Target, the N-terminal domain of a resolvase from Paenibacillus: MSESVMIYVRVGTQEQAEQKLCNQISECKQFAEDNDKRVAVVYNDVISANRLGERFENILDEMKTQGIDELIIHHWSRISRNVKSVDEIDQMFREQGKFIISIAD
Starting binder, a nanobody numbered sequentially along the chain: QVQLQESGGGTVQPGGSLKLSCSAAPERNVFLLMMGWFRQAPGQEREFVAGIELYDGKAYYADSVKGRFTISRDNAMNAVYLQMNSVKAEDTAVYYCAAAETQYDIRRPEDYDYWGQGTQVTVSS

Backbone model:
């Protein structure tokens, strides 16, 4: 496993960004620090989950380019509320030797 | 897209103080994670001055300005300020505000997505 991680955070609306995105970032960064990992990249989206398109395919490509193995998220719902979609994205990452880490579960 | 507008530049005597401001006007659904100040003197490359993580206020400084300059942000996280104290002749430069949606390396100009047009600071006797 690399010594660096990436963080992804998401909220659905601009109003939520001003109140909730900072908390997600702070908690994910604290988790990384508690596990002796350096945060190399912080991504954010202000968008509903069903409009993310190929966001995670693009993040996976960047993880491969930078040689980073772990993506920290706050909760699996940051990726999708659809269980099948979460399972598919999780499997896609694992097939490339990459791991999504949810701190809330 | 994000428009950045710098203000506050001007002429100041050595040892004096000056405050630069940069306001950001992001489009809907754009949330900036970092903003910073860079400067460029004639014949030199653009160099990092100070940066701030907008979500928690953590500040970063070039060694040449540490202890003299302070970067801060407003409550709405759409403006940053550079308080320049104890200025020196070597601080004379065009100062550029920069911002990014994705946080990579706050000290690298290549990691910023948006740039202002710059404001001149001149330190002269």
């Amino acid at each position: 496993m690399s010594e660096s991680v990436m963080i992804y955070v998401r909220v659905g609306t601009q109003e939520q960004a001003e109140q909730k995105l900072c908390n997600q970032i702070s908690e994910c960064k604290q988790f990384a620090e508690d596990n002796d990992k350096r945060v190399a990249v912080v991504y954010n989206d202000v968008i509903s989950a069903n409009r993310l398109g190929e966001r995670f395919e693009n993040i996976l490509d960047e993880m491969k380019t930078q040689g980073i193995d772990e993506l920290i998220i706050h909760h699996w719902s940051r990726i999708s509320r659809n269980v099948k979609s979460v399972d598919e994205i999780d499997q896609m990452f694992r097939e490339q030797g990459k791991f999504i880490i949810s701190i809330a579960d | 897209q994000v428009q950045l507008q710098e203000s506050g530049g001007g002429t100041v005597q050595p040892g004096g103080s000056l405050k630069l401001s940069c306001s950001a006007a992001p489009e809907r659904n754009v949330f900036l994670l970092m903003m910073g100040w860079f400067r460029q003197a004639p014949g030199q490359e653009r160099e990092f001055v100070a940066g701030i993580e907008l979500y928690d206020g953590k500040a970063y400084y070039a060694d040449s300005v540490k202890g003299r300059f302070t970067i801060s942000r407003d409550n709405a996280m759409n403006a940053v300020y550079l308080q320049m104290n104890s200025v020196k002749a070597e601080d004379t430069a065009v100062y550029y505000c920069a911002a990014a949606e994705t946080q990579y390396d706050i000290r690298r100009p290549e990691d910023y997505d948006y740039w202002g047009q710059g404001t001149q600071v001149t330190v002269s006797s």

The binder's site on the target joins a helical face (Glu18, Leu21, Cys22, Ile25, Lys29, with Glu62 from another helix) to an exposed strand running from Val41 to Val46. Gln14, Ala40 and Ile47 lie in loops at its margins. The surface is therefore largely nonpolar, with charges at Lys29 and Glu62.

In the starting design, CDR1 places Phe31 against Ala17 and Leu21, Leu33 against Val42 and Asn44, and Asn29 against Val46. CDR2 reaches Lys29 through Glu53 and Tyr55. CDR3 follows the strand, from Glu101 at Asn44 to Tyr104 at Val41.

Both the structures and the binding changes reported here are what a computational model predicts, not what anyone has observed. Each mutant is compared with the baseline, the best design up to that point.

Mutant 1: positions 30 and 33

This mutant carries phenylalanine in place of Val30 and glycine in place of Leu33, both in CDR1. Predicted binding is much weaker, and the baseline stays. Val30 makes only slight contact with the target's Gln14, whereas Leu33 sits against Val42 and Asn44. The model finds no reliable placement for the mutant. Glycine has no side chain to cover Val42, which may contribute to the loss.

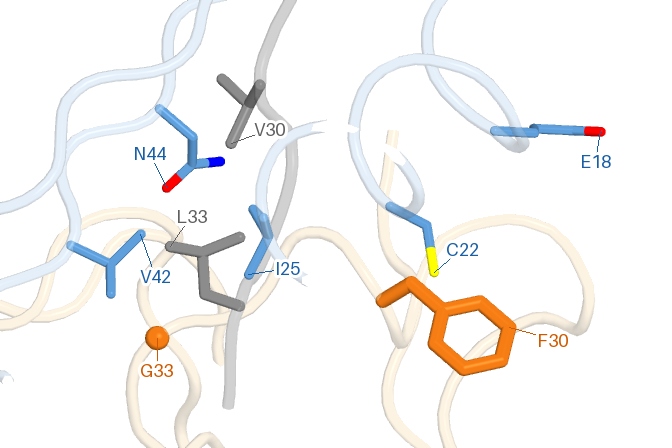
Phenylalanine in place of Val30 and glycine in place of Leu33, near the target's Val42 and Asn44, with old side chains gray, new ones orange and target residues blue. Throughout, dashed lines are the polar contacts of just the one model drawn; the discussion ignores those that don't recur across predictions.

Mutant 2: positions 31, 55 and 101

The mutations are leucine in place of Phe31, phenylalanine in place of Tyr55 and aspartate in place of Glu101. Together they bring a large predicted loss, so the baseline is unchanged. Phe31 rests on Ala17 and Leu21, Tyr55 touches Cys22, Ile25 and Lys29 and hydrogen-bonds to Lys29, and the backbone of Glu101 bonds to Asn44. None of these contacts can be read with confidence in the mutant. Phenylalanine lacks the hydroxyl of Tyr55, so a lost bond to Lys29 is one plausible factor.

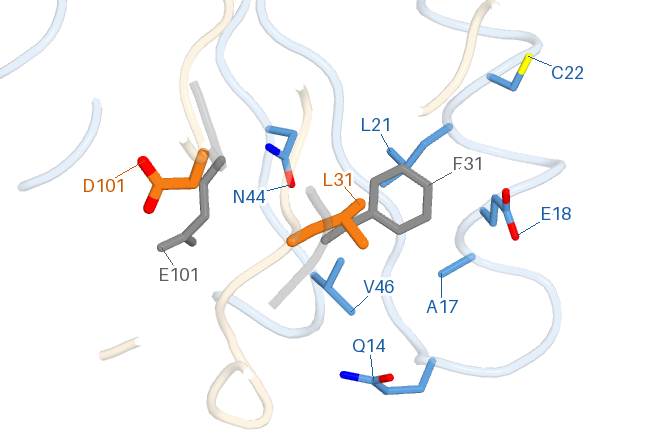
Leucine in place of Phe31 and aspartate in place of Glu101, near the target's Leu21, Cys22 and Asn44.

Mutant 3: positions 29 and 55

Here aspartate stands in place of Asn29 and tryptophan in place of Tyr55. Computed binding goes down sharply, and the baseline carries on. Asn29 lies against the target's Val46, while Tyr55 spans Cys22, Ile25 and Lys29. The new side chains have no dependable modelled position. Aspartate would bring a negative charge close to nonpolar Val46, a possible penalty, but the two mutations cannot be separated.

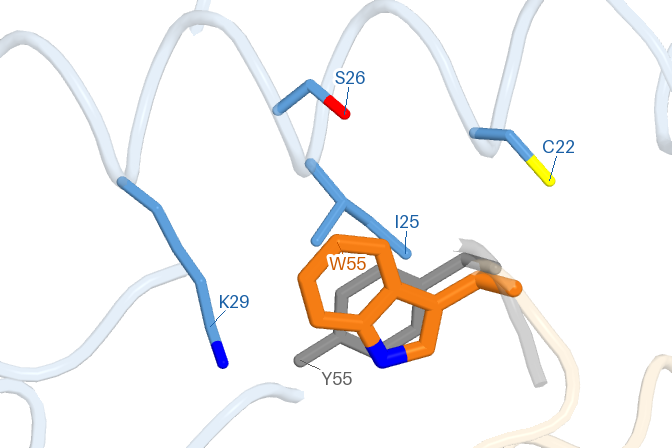
Tryptophan in place of Tyr55, near the target's Cys22, Ile25 and Lys29.

Mutant 4: positions 31 and 55

Asparagine in place of Phe31 is combined with aspartate in place of Tyr55. The modelled interface deteriorates badly, leaving the baseline as it was. Phe31 contributes an aromatic ring beside Ala17 and Leu21, and Tyr55 meets the helix around Lys29. The binding mode is no longer predicted with confidence. A small polar asparagine probably suits nonpolar Leu21 poorly, though the share of each mutation is unknown.

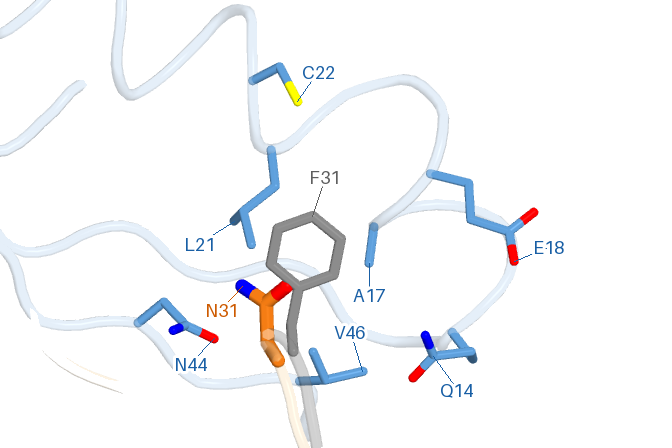
Asparagine in place of Phe31, laid onto the earlier design's pose, near the target's Ala17, Leu21 and Asn44.

Mutant 5: positions 29 and 33

Aspartate in place of Asn29 is paired with methionine in place of Leu33. The result is another large predicted loss, and the baseline holds. Asn29 contacts Val46, and Leu33 covers Val42 and Asn44 on the strand. No trustworthy pose shows what replaces those contacts. Methionine is nonpolar like leucine, so polarity at position 33 does not account for the drop.

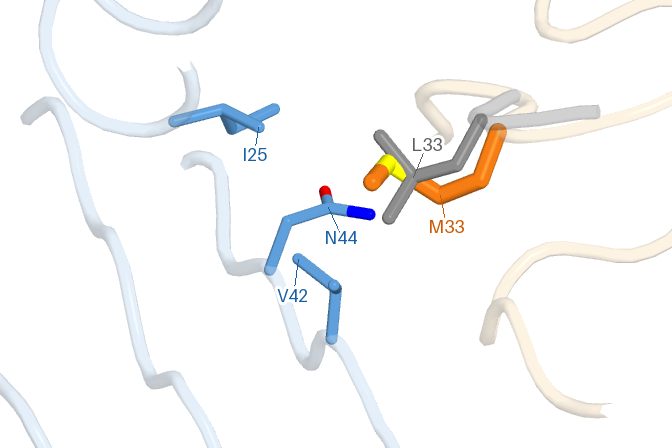
Methionine in place of Leu33, near the target's Ile25, Val42 and Asn44.

Mutant 6: positions 55 and 101

The mutations are aspartate in place of Tyr55 and glutamine in place of Glu101. Predicted binding is stronger, and this mutant becomes the baseline. Tyr55 gives up its contact with Cys22, but Asp55 still touches Ile25 and forms a salt bridge with Lys29. Gln101 keeps the backbone hydrogen bond to Asn44 and adds one from its side chain to the backbone of Asn44. Elsewhere, Asp56 and Gln103 now engage Lys29, and Phe31 reaches Cys22. Negative charge beside Lys29 is a likely benefit, though glutamine may share the credit.

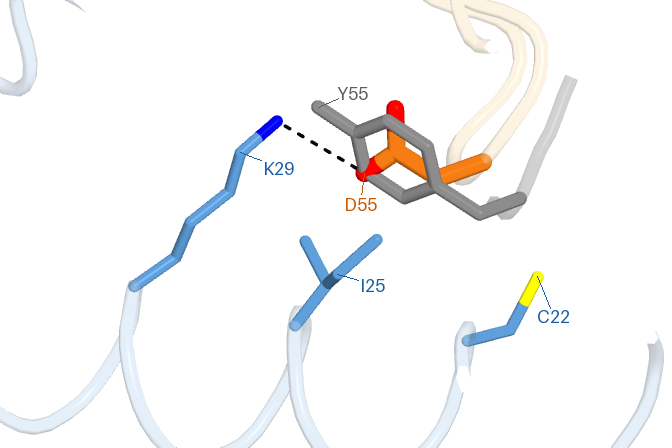
Aspartate in place of Tyr55, near the target's Cys22, Ile25 and Lys29.

Mutant 7: positions 31 and 33

Leucine in place of Phe31 accompanies glutamate in place of Leu33. Computed binding falls steeply, and the baseline is retained. Phe31 now spans Ala17, Glu18, Leu21 and Cys22, while Leu33 touches Ile25, Val42 and Asn44. The mutant has no reliable modelled interface. Glutamate would set a charge against nonpolar Ile25 and Val42, which probably hurts.

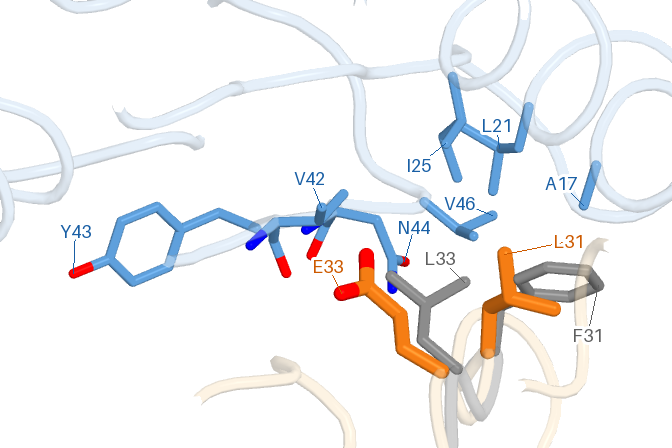
Leucine in place of Phe31 and glutamate in place of Leu33, laid onto the earlier design's pose, near the target's Leu21, Ile25 and Val42.

Mutant 8: positions 30, 33 and 55

This mutant has arginine in place of Val30, histidine in place of Leu33 and tryptophan in place of Asp55. It suffers a large predicted loss and does not displace the baseline. Val30 is peripheral, near Gln14; Leu33 covers Ile25 and Val42; Asp55 holds Lys29 by a salt bridge. The model cannot settle on a pose for the replacements. Tryptophan carries no negative charge, so it cannot restore that salt bridge, a probable part of the loss.

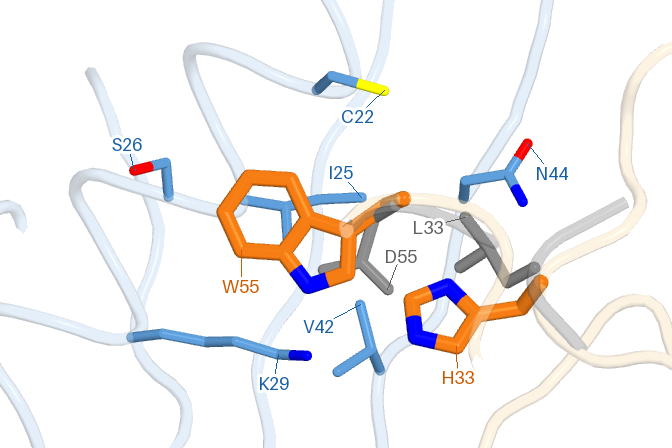
Histidine in place of Leu33 and tryptophan in place of Asp55, laid onto the earlier design's pose, near the target's Ile25, Lys29 and Val42.

Mutant 9: positions 30, 31 and 102

Glutamate in place of Val30, methionine in place of Phe31 and serine in place of Thr102 are introduced together. Predicted binding is much weaker, and the baseline remains. This time the contacts are readable. Glu30 forms a salt bridge with the target's Arg55 but lies close to Asp45, a like charge that may offset it. Met31 keeps Glu18, Leu21 and the backbone bond to Asn44, yet loses Ala17 and Cys22. Ser102 still touches Tyr43. Nearby, Asn29 exchanges its contact with Val46 for a backbone bond there, and the side chain of Gln101 releases Asn44.

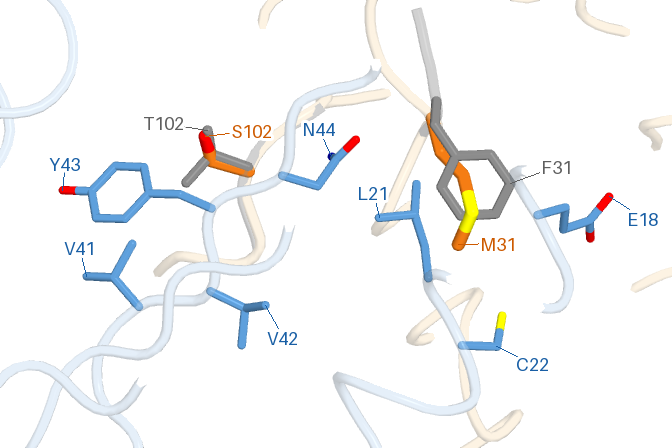
Methionine in place of Phe31 and serine in place of Thr102, near the target's Leu21, Cys22 and Tyr43.

Mutant 10: positions 101, 103 and 104

CDR3 receives glutamate in place of Gln101, leucine in place of Gln103 and arginine in place of Tyr104. The modelled interface improves, and this mutant is the new baseline. Glu101 keeps the backbone bond to Asn44 but not the side-chain one. Leu103 loses the bond to Lys29 while retaining Val42, both by backbone pairing and by side-chain contact. Arg104 stays against Val41 and adds a salt bridge with Glu62. That pairing of opposite charges is the likeliest source of the gain, although the three mutations are not isolated.

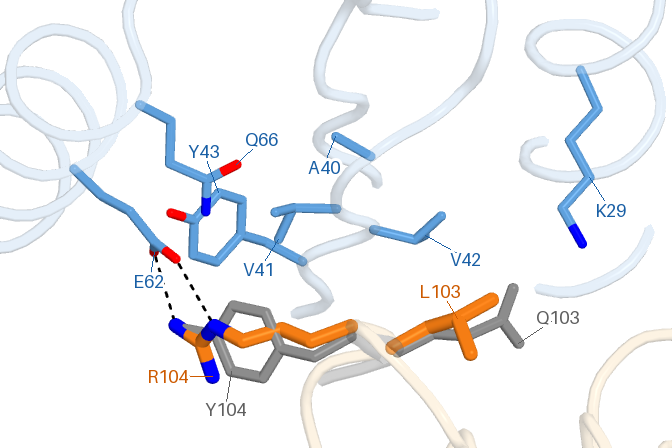
Leucine in place of Gln103 and arginine in place of Tyr104, near the target's Val41, Val42 and Glu62.

Mutant 11: positions 31, 55 and 102

The mutations are isoleucine in place of Phe31, glutamate in place of Asp55 and valine in place of Thr102. They cause a large predicted loss, and the baseline stands. Phe31 contacts Glu18, Leu21, Cys22 and Asn44, Asp55 pairs with Lys29, and Thr102 touches Tyr43. The mutant's contacts cannot be assigned with confidence. Glutamate preserves the charge of Asp55, so charge alone does not explain the result; the missing aromatic ring at position 31 may matter.

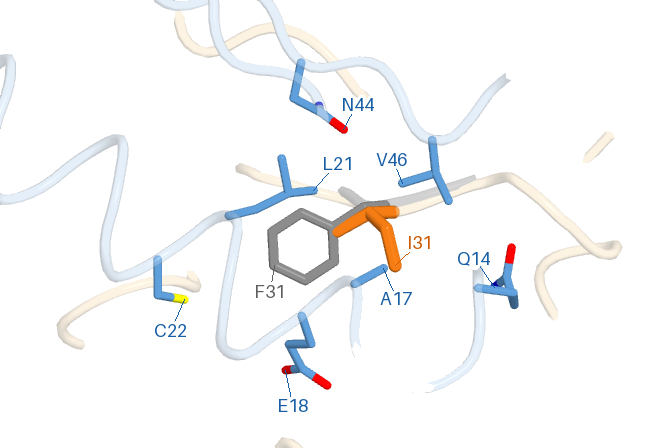
Isoleucine in place of Phe31, near the target's Glu18, Leu21 and Cys22.

Mutant 12: positions 56, 103 and 104

Serine replaces both Asp56 and Leu103, and glutamine stands in place of Arg104. Computed binding drops heavily, so the baseline is kept. Ser56 has no lasting contact with the target, where Asp56 paired with Lys29. Ser103 retains the backbone pairing and contact with Val42. Gln104 still touches Val41 but loses the salt bridge with Glu62. Two ionic contacts vanish at once, which plausibly accounts for much of the loss.

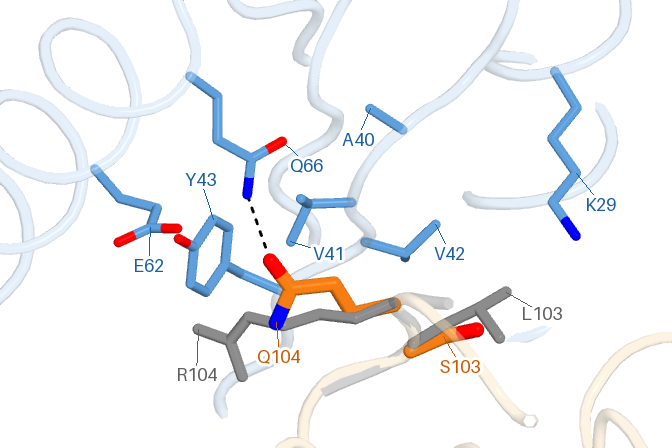
Serine in place of Leu103 and glutamine in place of Arg104, near the target's Val41, Val42 and Glu62.

Mutant 13: positions 28 and 29

Methionine in place of Arg28 is joined by tyrosine in place of Asn29. The model predicts a large loss, and the baseline does not move. Arg28 has little contact beyond a brush with Gln14, while Asn29 lies against Val46 and Ile47. No confident arrangement emerges for the new pair. Tyrosine is much larger than asparagine and may not fit there.

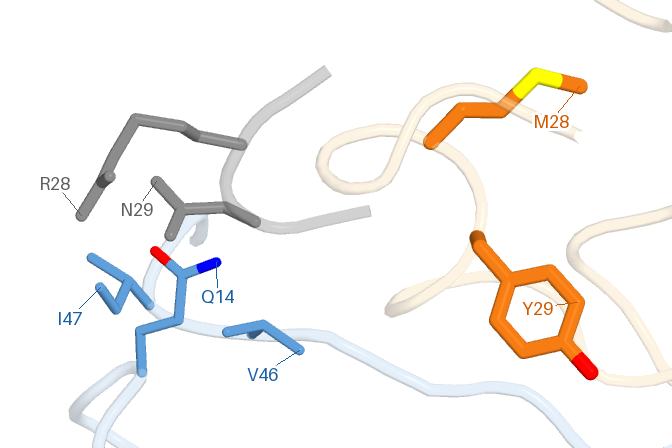
Methionine in place of Arg28 and tyrosine in place of Asn29, laid onto the earlier design's pose, near the target's Gln14, Val46 and Ile47.

Mutant 14: positions 28, 29 and 104

Tyrosine replaces both Arg28 and Asn29, and leucine stands in place of Arg104. Predicted binding weakens greatly, with the baseline unchanged. Asn29 touches Val46 and Ile47, and Arg104 combines contact with Val41 and a salt bridge to Glu62. The mutant's pose is too uncertain to compare. Uncharged leucine cannot pair with Glu62, one probable cost among three mutations.

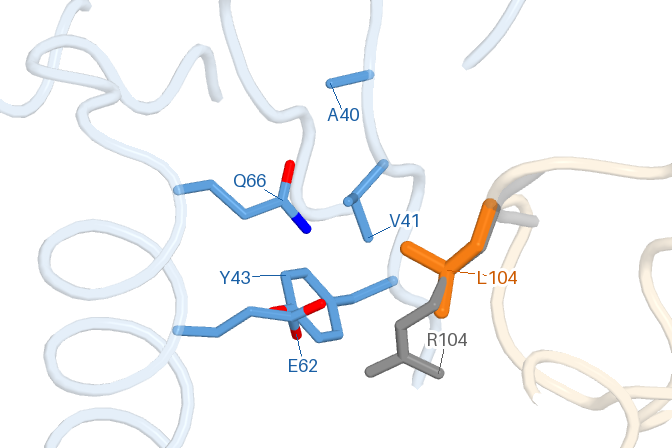
Leucine in place of Arg104, laid onto the earlier design's pose, near the target's Val41, Tyr43 and Glu62.

Mutant 15: positions 53 and 103

Asparagine in place of Glu53 is combined with tyrosine in place of Leu103. The outcome is a large predicted loss, and the baseline persists. Glu53 forms a salt bridge with Lys29, and Leu103 pairs with Val42. In the mutant the whole pose shifts: Asn53 and Tyr103 both lie against the target's Arg81, and Phe31 loses Cys22. Asparagine has no charge to hold Lys29, which may help release the original binding mode.

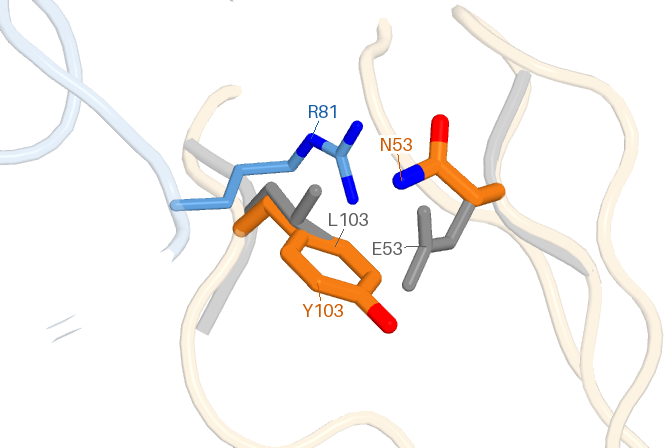
Asparagine in place of Glu53 and tyrosine in place of Leu103, with the old binder laid onto the new pose, near the target's Arg81.

Mutant 16: positions 28 and 102

Glutamine in place of Arg28 goes with lysine in place of Thr102. Computed binding goes down by a large margin, and the baseline survives. Gln28 sits more firmly against Gln14, and Lys102 keeps Tyr43 while adding Val41. The only listed loss is Phe31's contact with Cys22. These contacts do not explain so large a drop.

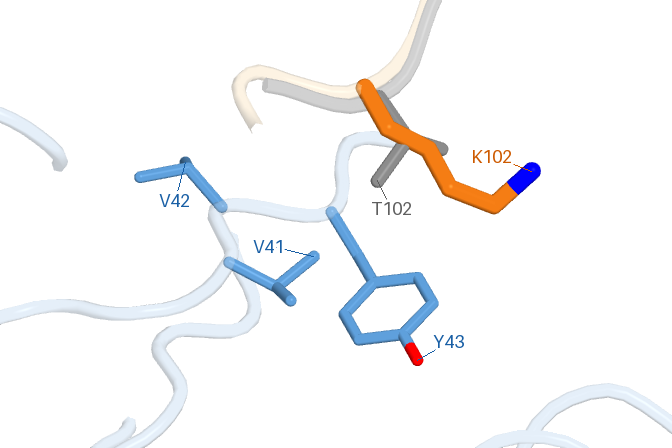
Lysine in place of Thr102, near the target's Val41, Val42 and Tyr43.

Mutant 17: positions 29 and 31

Threonine in place of Asn29 is paired with tryptophan in place of Phe31. The mutant shows a plain predicted loss, and the baseline stays in place. Thr29 keeps Ile47 but leaves Val46. Trp31 retains Glu18, Leu21 and the backbone bond to Asn44, and regains Ala17, but its side chain no longer touches Cys22 or Asn44. Tryptophan is aromatic too, so its larger size may be what suits this spot less well.

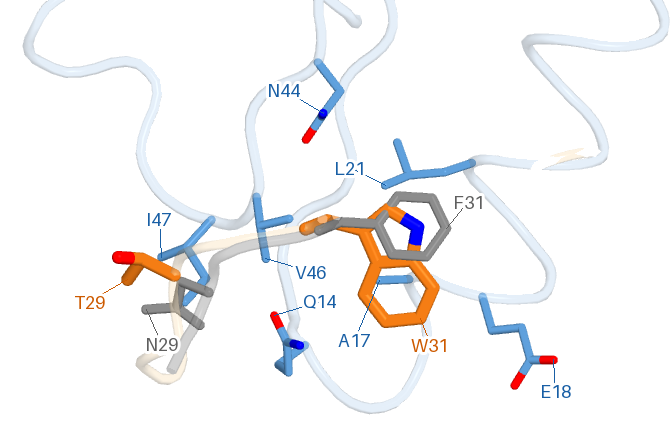
Threonine in place of Asn29 and tryptophan in place of Phe31, near the target's Leu21, Asn44 and Val46.

The best design and what the target wants

The best design overall is mutant 10, with a large predicted gain over the starting binder. It differs from the start by aspartate at position 55, leucine at 103 and arginine at 104.

Final binder: QVQLQESGGGTVQPGGSLKLSCSAAPERNVFLLMMGWFRQAPGQEREFVAGIELDDGKAYYADSVKGRFTISRDNAMNAVYLQMNSVKAEDTAVYYCAAAETLRDIRRPEDYDYWGQGTQVTVSS

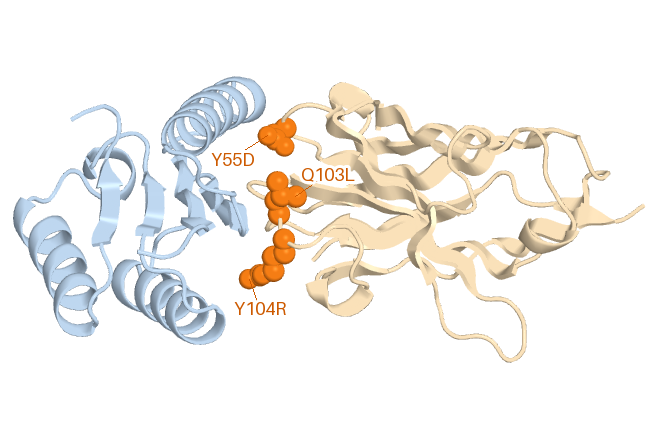
The whole final complex, with the target pale blue, the binder pale orange and the side chains that differ from the start shown as orange spheres.

The predictions favor a nonpolar CDR1 core flanked by matched charges. Position 31 wants phenylalanine: leucine, isoleucine, methionine, asparagine and tryptophan all appear only in weaker mutants. Position 33 wants leucine against Ile25 and Val42; glycine, methionine, glutamate and histidine all accompany losses. Asparagine at 29 is also best kept.

Around the target's Lys29, acidic side chains at 53, 55 and 56 are favored. At 55, aspartate is preferred, since glutamate comes with a loss. In CDR3, the backbone of residue 101 holds Asn44, leucine at 103 suits Val42, and arginine at 104 suits Val41 and Glu62. Threonine at 102 is the safest choice beside Tyr43, though the contacts do not show why.

What to avoid is polar or charged groups against the nonpolar core, and uncharged ones where Lys29 or Glu62 needs a partner. Every mutant combines mutations, so these preferences remain tentative position by position, and whether any of these designs binds is unknown.